# Minibinder mutants against a bacterial hydrogenase maturation protease

Target, hydrogenase maturation protease: MQTGRKVVLGLGNTLNRDEGLGVQALNRLDAQLGAQSDFELLDGGVLGLNLLMIVEECSHLLLLDAVNVDKAPGTIVELEKEEIPLYAGVKLSQHQITFQEVLGLANIRGYLPEHLHLIGTQPQDISIGLELSECIEKAMPQVVARAVAVLQRWK

Starting binder: MSEERRFLRAILEYLAHYVAGDEKFRAQVEEIEERFETATEDELADIWEAISEFIDAWYEDERRRRQ

Predicted complex (target, then binder):
């Protein structure tokens, strides 16, 4: 039984505009929480295969990511552990290997975190570029506010 | 293709992508991929076990690198 890490994981590629919104939200959350938070804030885009290791070490894991839920850009969805599709036919992310595959593998191995939550945001523009679209910029305060609320519940 | 096979294929692609620069681990993933291509539905559990064993070996190696 793992006495686990408490992690907020920002996902996505910041070189592809809104695809990086999870990392951007993570950075804004970090600025708001200050240095005395119990949670480690990690940029998942640089972890590679170590992403699985981090997931399997967590007792509490909050994921921030761009997700395709076929809603208006900027729409925010929250999914609890049991609601996250691990290998059903619905892919939430549009790119490469996603958190769903990593979570599914952790689950098969018996190491899915006890407390797991996703805050997803529908992107507008994932073309090459460093800037978030305007609608995503406007959504960011609410994304951060929801992240803070999750962390408060997990204290 | 069953949902389980679809998931296994995605997992193997994930592993292969991230170990591409490590000949030892790439060879291990390639062996699992070969077994997967001819596995029957009853044999998929063996593929999952092989993947889990690979992950454990990767963790052991990664922990040594961190020391």
């Amino acid at each position: 039984m793992q006495t686990g890490r408490k992690v907020v994981l920002g996902l996505g590629n910041t070189l592809n505009r809104d695809e990086g919104l999870g990392v951007q939200a993570l950075n804004r959350l970090d600025a708001q929480l200050g240095a005395q938070s119990d949670f480690e804030l990690l940029d998942g885009g640089v972890l590679g295969l170590n992403l699985l290791m981090i997931v399997e070490e967590c007792s509490h894991l909050l994921l921030l990511d761009a997700v395709n839920v076929d809603k208006a850009p900027g729409t925010i969805v929250e999914l609890e552990k049991e609601e996250i599709p691990l290998y059903a036919g619905v892919k939430l992310s549009q790119h490469q290997i996603t958190f769903q595959e990593v979570l599914g593998l952790a689950n098969i191995r018996g190491y899915l975190p006890e407390h797991l939550h996703l805050i997803g945001t529908q992107p507008q523009d994932i073309s090459i570029g460093l800037e978030l679209s305007e609608c995503i910029e406007k959504a960011m305060p609410q994304v951060v506010a929801r992240a803070v609320a999750v962390l408060q519940r997990w204290k | 293709m069953s949902e389980e096979r679809r998931f296994l294929r995605a997992i193997l692609e994930y592993l292969a992508h991230y170990v591409a620069g490590d000949e030892k681990f790439r060879a291990q993933v390639e062996e699992i991929e070969e077994r997967f291509e001819t596995a029957t539905e009853d044999e998929l559990a063996d593929i999952w076990e092989a993947i889990s064993e690979f992950i454990d070996a990767w963790y052991e190696d990664e922990r040594r690198r961190r020391q």

All structures and effects on binding described here are computed predictions, not measurements.

## Helix 2 and the surface around target L105 and R109

The first mutant, E37A in binder helix 2, leaves predicted binding about the same. Neither glutamate nor alanine makes a lasting contact with the target here, which probably explains the tolerance. Binder H17 picks up a contact with target I97, to no evident benefit. The starting design is kept.

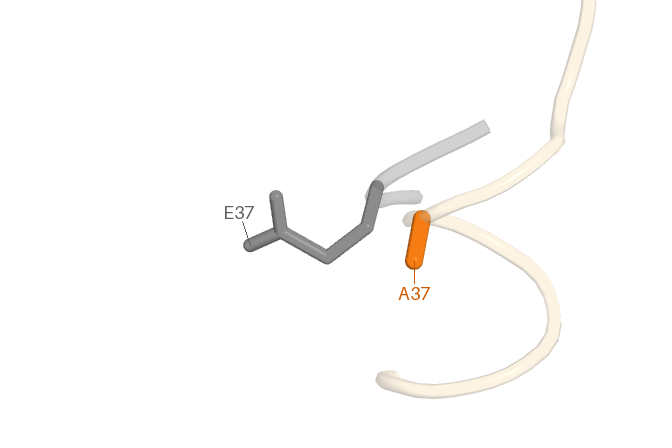
E37A, with the old side chain gray and the new one orange; target residues, blue in close-ups, are too distant to appear here. These views use one predicted model apiece and draw its polar contacts as dashes; a bond that most other predictions lack is treated as absent in the text.

With I11M in helix 1 and D56W in helix 3, the modelled interface deteriorates sharply. I11 originally rests against target E101 and L105, and D56 forms a salt bridge with target R109. The mutant cannot be placed reliably on the target. Trading a charge pair for a bulky ring is a plausible cause, but the methionine may also contribute.

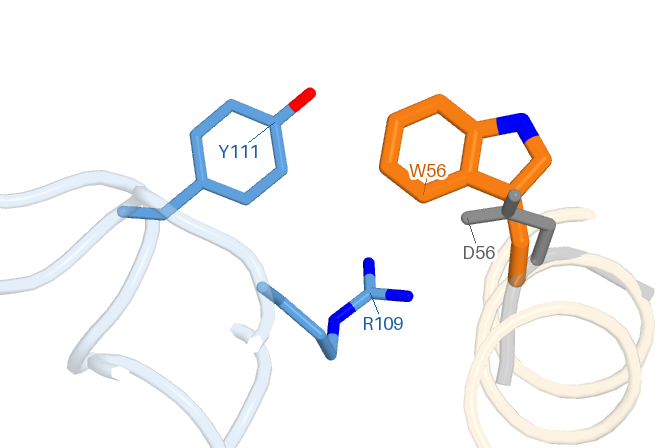
D56W, laid onto the earlier design's pose, with target R109 and Y111.

V19L in helix 1 with I55S in helix 3 comes out far behind in the prediction. V19 only grazes target L49, whereas I55 nestles against target L52, L105 and R109. The mutant's binding position is too uncertain to read contacts from. A small polar serine probably covers those leucines poorly, although its effect is not isolated.

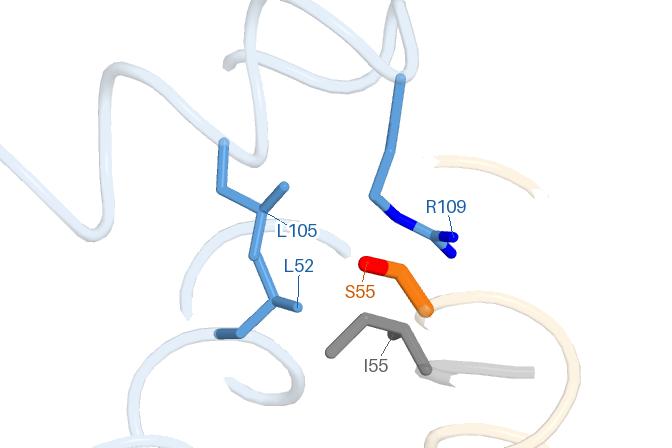
I55S with target L52, L105 and R109.

Combining E3D, near the start of helix 1, with I55W is predicted to impair binding. The shorter D3 all but loses its hold on target Y87. W55 keeps target L52 and R109, leaves L105 and reaches L49 and M53. Binder W48 and I51 now meet L105, but binder Y59 loses its hydrogen bonds to target E56 and the M53 backbone. The large ring may unsettle its neighbours, though E3D could share the blame.

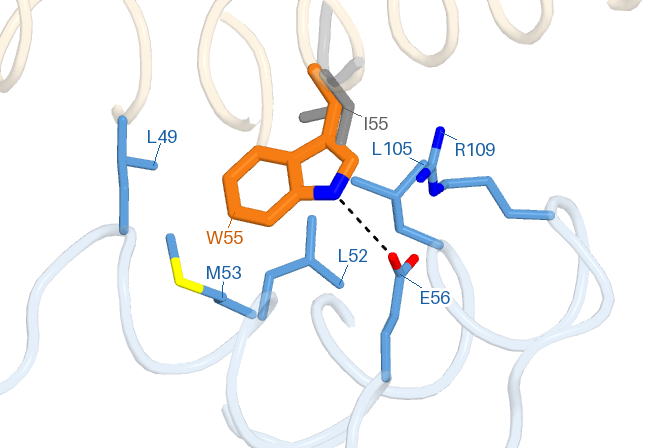
I55W among target L49, L52, M53, E56, L105 and R109.

## The patch around target L49

Y18F in helix 1 makes little difference to the modelled interface. Either ring lies against target G48 and L49, so the hydroxyl appears dispensable. The starting binder remains the best design so far.

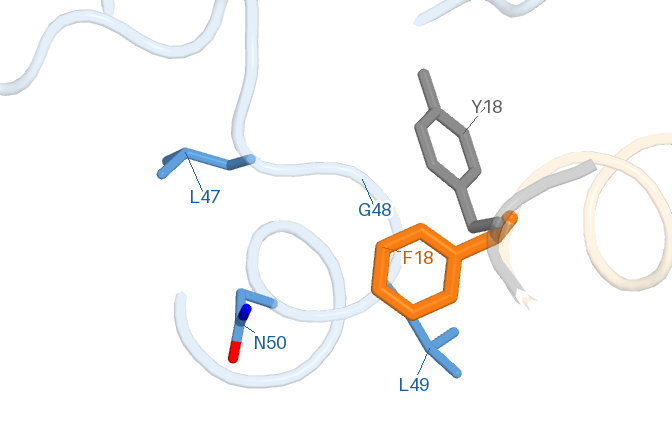
Y18F beside target L47, G48, L49 and N50.

The mutant carrying L15F in helix 1 and R66Q at the end of helix 3 is predicted to improve binding. Where L15 hardly reaches target L49, F15 presses on both L49 and L105. R66 brushes target N50 and M53, and Q66 only M53. Elsewhere, binder F54 gains contact with L49, binder Y14 hydrogen-bonds to the target L52 backbone and binder W58 to N50, while binder I11 lets go of target E101. Better filling of the hydrophobic patch is a likely explanation, but neither mutation is tested alone. Both are carried forward.

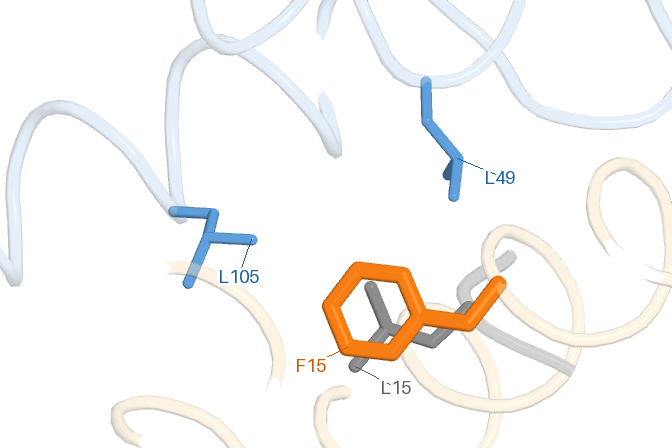
L15F with target L49 and L105.

## Helix 1 at target Y87 and E101

F7S is inferior by the score to this new best design. The F7 ring spans target Y87, E101, G104 and I108, while serine offers only a hydrogen bond to the target A88 backbone. Binder E3 and Y14 also lose contacts. The polar bond seems a poor exchange for broad packing.

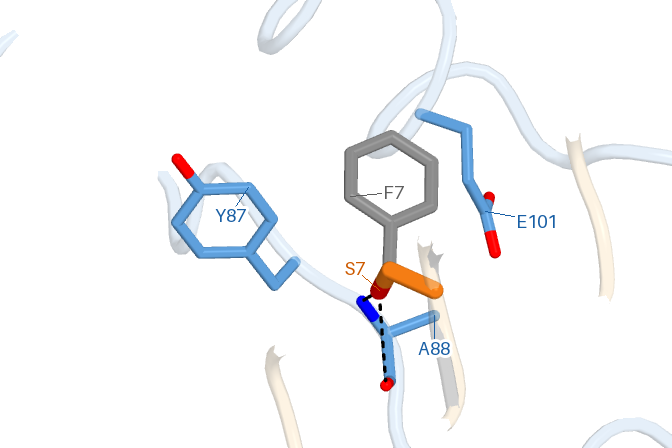
F7S, with the old binder laid onto the new pose, near target Y87, A88 and E101.

F7I together with H17S, also in helix 1, is predicted to impair binding severely. I7 retains only target Y87, and binder Y14 loses target V102 and its hydrogen bonds to the target backbone at G48 and L52. Position 17 has no stable contact before or after. Isoleucine probably cannot cover the ring's footprint, but the contacts do not explain why this pair fares so much worse than F7S.

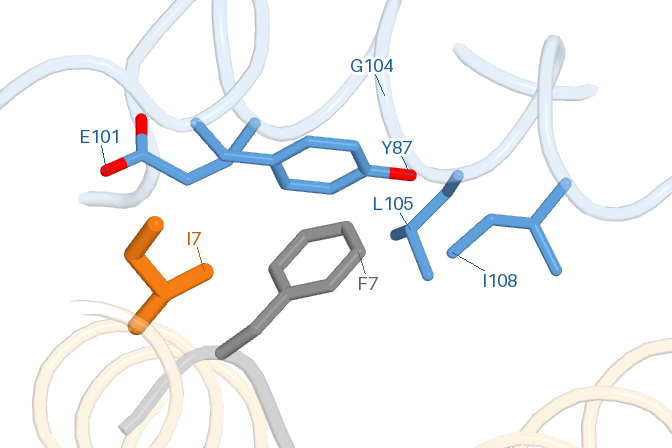
F7I facing target Y87, E101, G104, L105 and I108.

## Helix 3 along target N50, M53 and E56

The modelled interface deteriorates when F7L is paired with Y59F. L7 holds target Y87 and E101 but misses G104 and I108. F59 still lies on target L52 and M53, but without a hydroxyl it gives up the hydrogen bonds to target E56 and the M53 backbone. Either loss could account for the result.

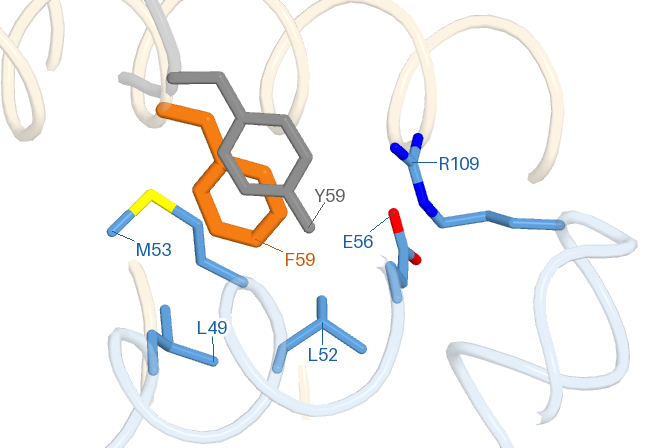
Y59F with target L49, L52, M53, E56 and R109.

W58Q with Y59F comes out behind in the prediction. Q58 stays against target L49 but lacks the tryptophan's hydrogen bond to target N50. F59 also touches L49 here, yet again forfeits the tyrosine's polar contacts. How much W58Q itself costs is unclear.

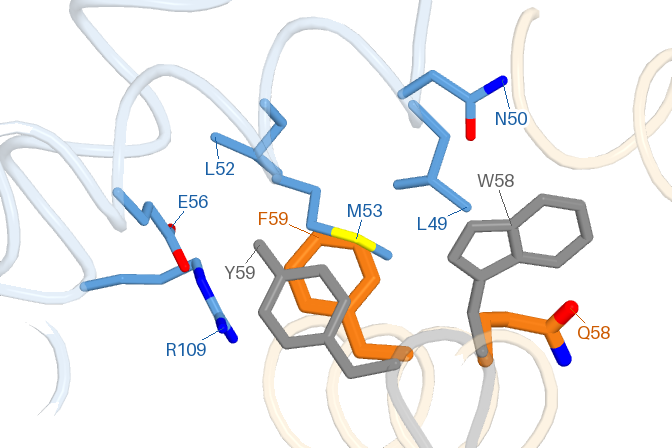
Y59F and W58Q with target L49, N50, L52, M53, E56 and R109.

E3K plus E62D is inferior by the score. E3 leans on target Y87, whereas K3 finds no consistent partner. E62 lies against target N50 and M53 and hydrogen-bonds to N50, but D62 keeps only M53. Aspartate has the same charge and may simply be too short, though the two mutations cannot be separated.

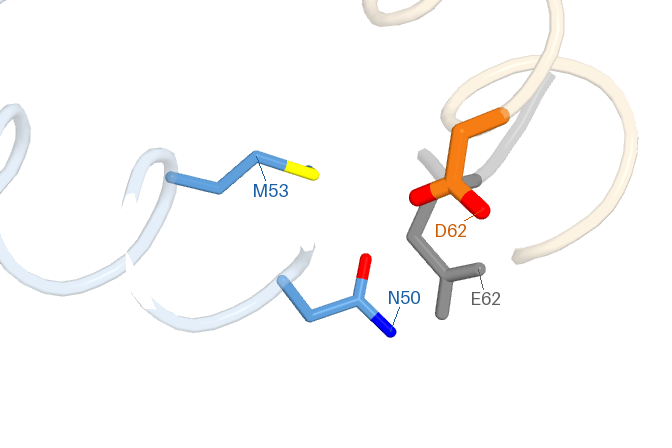
E62D beside target N50 and M53.

On its own, Y59F is predicted to impair binding. The ring remains on target L52 and M53, while the hydrogen bonds to target E56 and the M53 backbone disappear, along with some contacts of binder E3 and Y14. This suggests that the hydroxyl matters here because it has polar partners, unlike that of binder Y18. The best design so far is still the L15F/R66Q mutant.

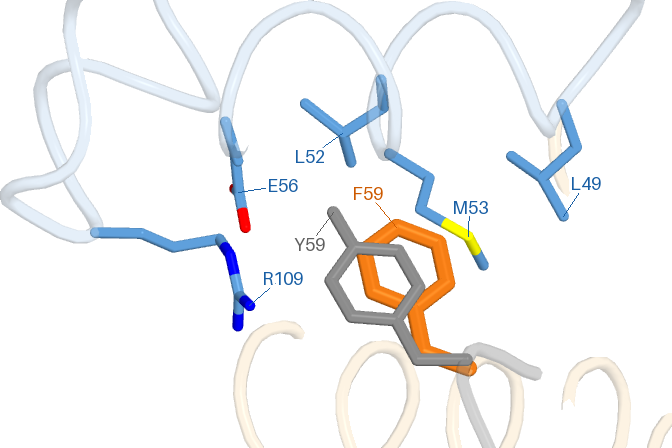
Y59F as a single mutation, with target L49, L52, M53, E56 and R109.

## Target R109 and the neighbouring leucines

S52D in binder helix 3 comes out ahead in the prediction. In the best design so far, the serine only skims target R109; aspartate forms a salt bridge with it. No other contacts change, so the gain probably comes from placing another negative charge beside this arginine, one helical turn from binder D56. S52D is carried forward.

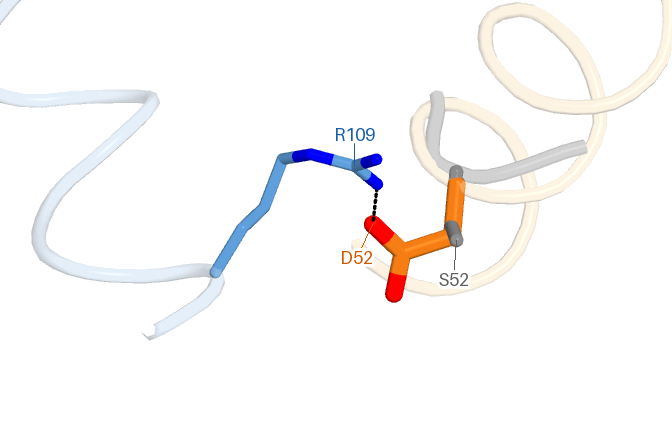
S52D with target R109.

Adding F15Y makes the modelled interface deteriorate greatly. Tyrosine touches target L49 and L105 as phenylalanine does, but binder F54 loses L49 and binder Y14 loses its hydrogen bond to the target L52 backbone. The likely reason is that a hydroxyl is costly to bury among leucines and disturbs the packing nearby. F15 stays.

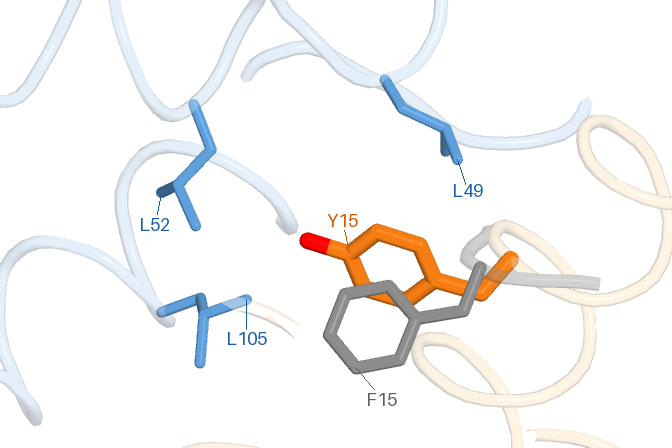
F15Y among target L49, L52 and L105.

E33Q in helix 2 with I55V comes out roughly level in the prediction. Position 33 does not engage the target in either form. V55 keeps target L52 and R109 while losing L105, and binder Y14 gains a hydrogen bond to the target L49 backbone. A slightly smaller branched hydrophobic residue thus seems acceptable at position 55. Neither mutation is kept.

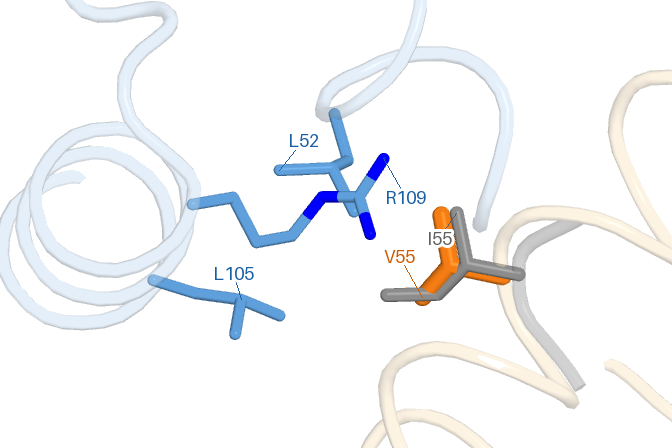
I55V with target L52, L105 and R109.

## Helix 1 beside target Q96 to E101

Predicted binding is essentially unchanged by A10N. The alanine sits at the edge of contact with target Y87, I97 and E101. Asparagine rests on E101 and hydrogen-bonds to it, and binder F7 gains target L105. The new bond may only repay the cost of removing water from the polar groups. The mutation is not retained.

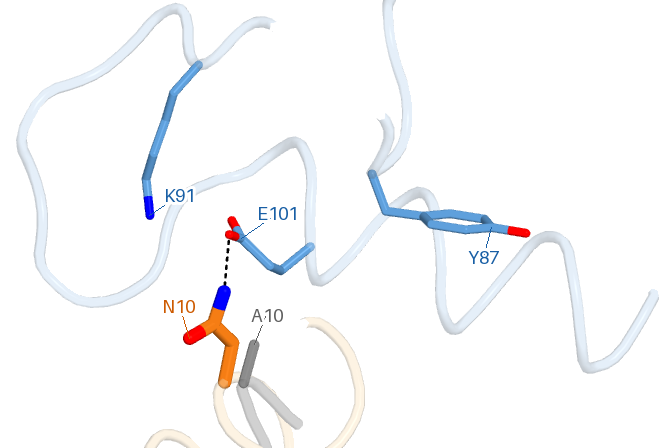
A10N near target Y87, K91 and E101.

With A10R and Y14W together, the modelled interface improves. The long R10 side chain lies along target E101, forms a salt bridge with it and hydrogen-bonds to the backbone of target Q96, in a loop. W14 keeps the tyrosine's packing against target L49, I97 and V102 but drops its hydrogen bonds to the G48 and L52 backbone. Binder F7 again gains target L105. The charge pair, the larger ring or both may be responsible, and both mutations are kept.

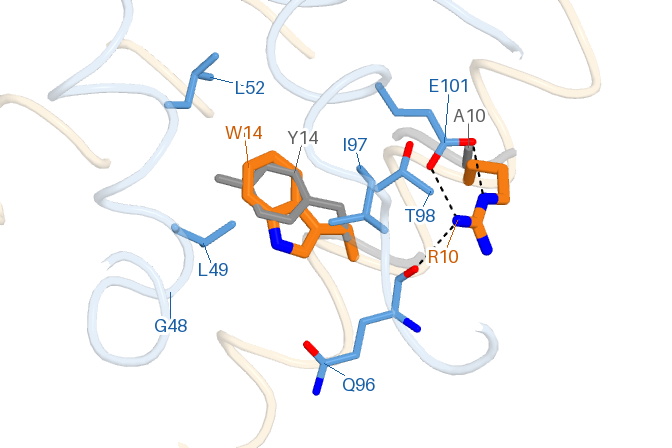
Y14W and A10R with target G48, L49, L52, Q96, I97, T98 and E101.

## The whole interface

The best design overall carries A10R, Y14W, L15F, S52D and R66Q. It comes out far ahead of the starting binder in the prediction, and its interface is modelled with confidence.

Final binder: MSEERRFLRRILEWFAHYVAGDEKFRAQVEEIEERFETATEDELADIWEAIDEFIDAWYEDERRRQQ

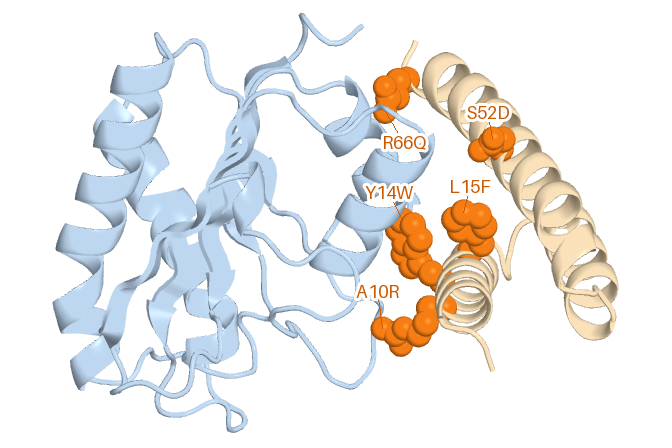
The final complex, with the target pale blue, the binder pale orange and the side chains that differ from the start as orange spheres.

The predictions favor a hydrophobic face built from binder helices 1 and 3. On helix 1, F7 covers the target surface from Y87 to I108, and aromatic residues at 14, 15 and 18 gather around target L49. On helix 3, F54 and W58 join that cluster, W48 meets target I108, and isoleucine or valine at 55 covers target L52.

Around this face, they favor polar groups that reach matching partners. In the best design, binder D52 and D56 pair with target R109, binder R10 with target E101, and binder R63 with target E57. Binder E62 hydrogen-bonds to target N50, and the Y59 hydroxyl to target E56 and the M53 backbone.

The clearest things to avoid, by prediction, are adding a hydroxyl to F15, removing it from Y59 and shrinking F7. Serine or tryptophan at 55, tryptophan at 56, glutamine at 58 and aspartate at 62 also look unfavorable, though each appears only alongside another mutation.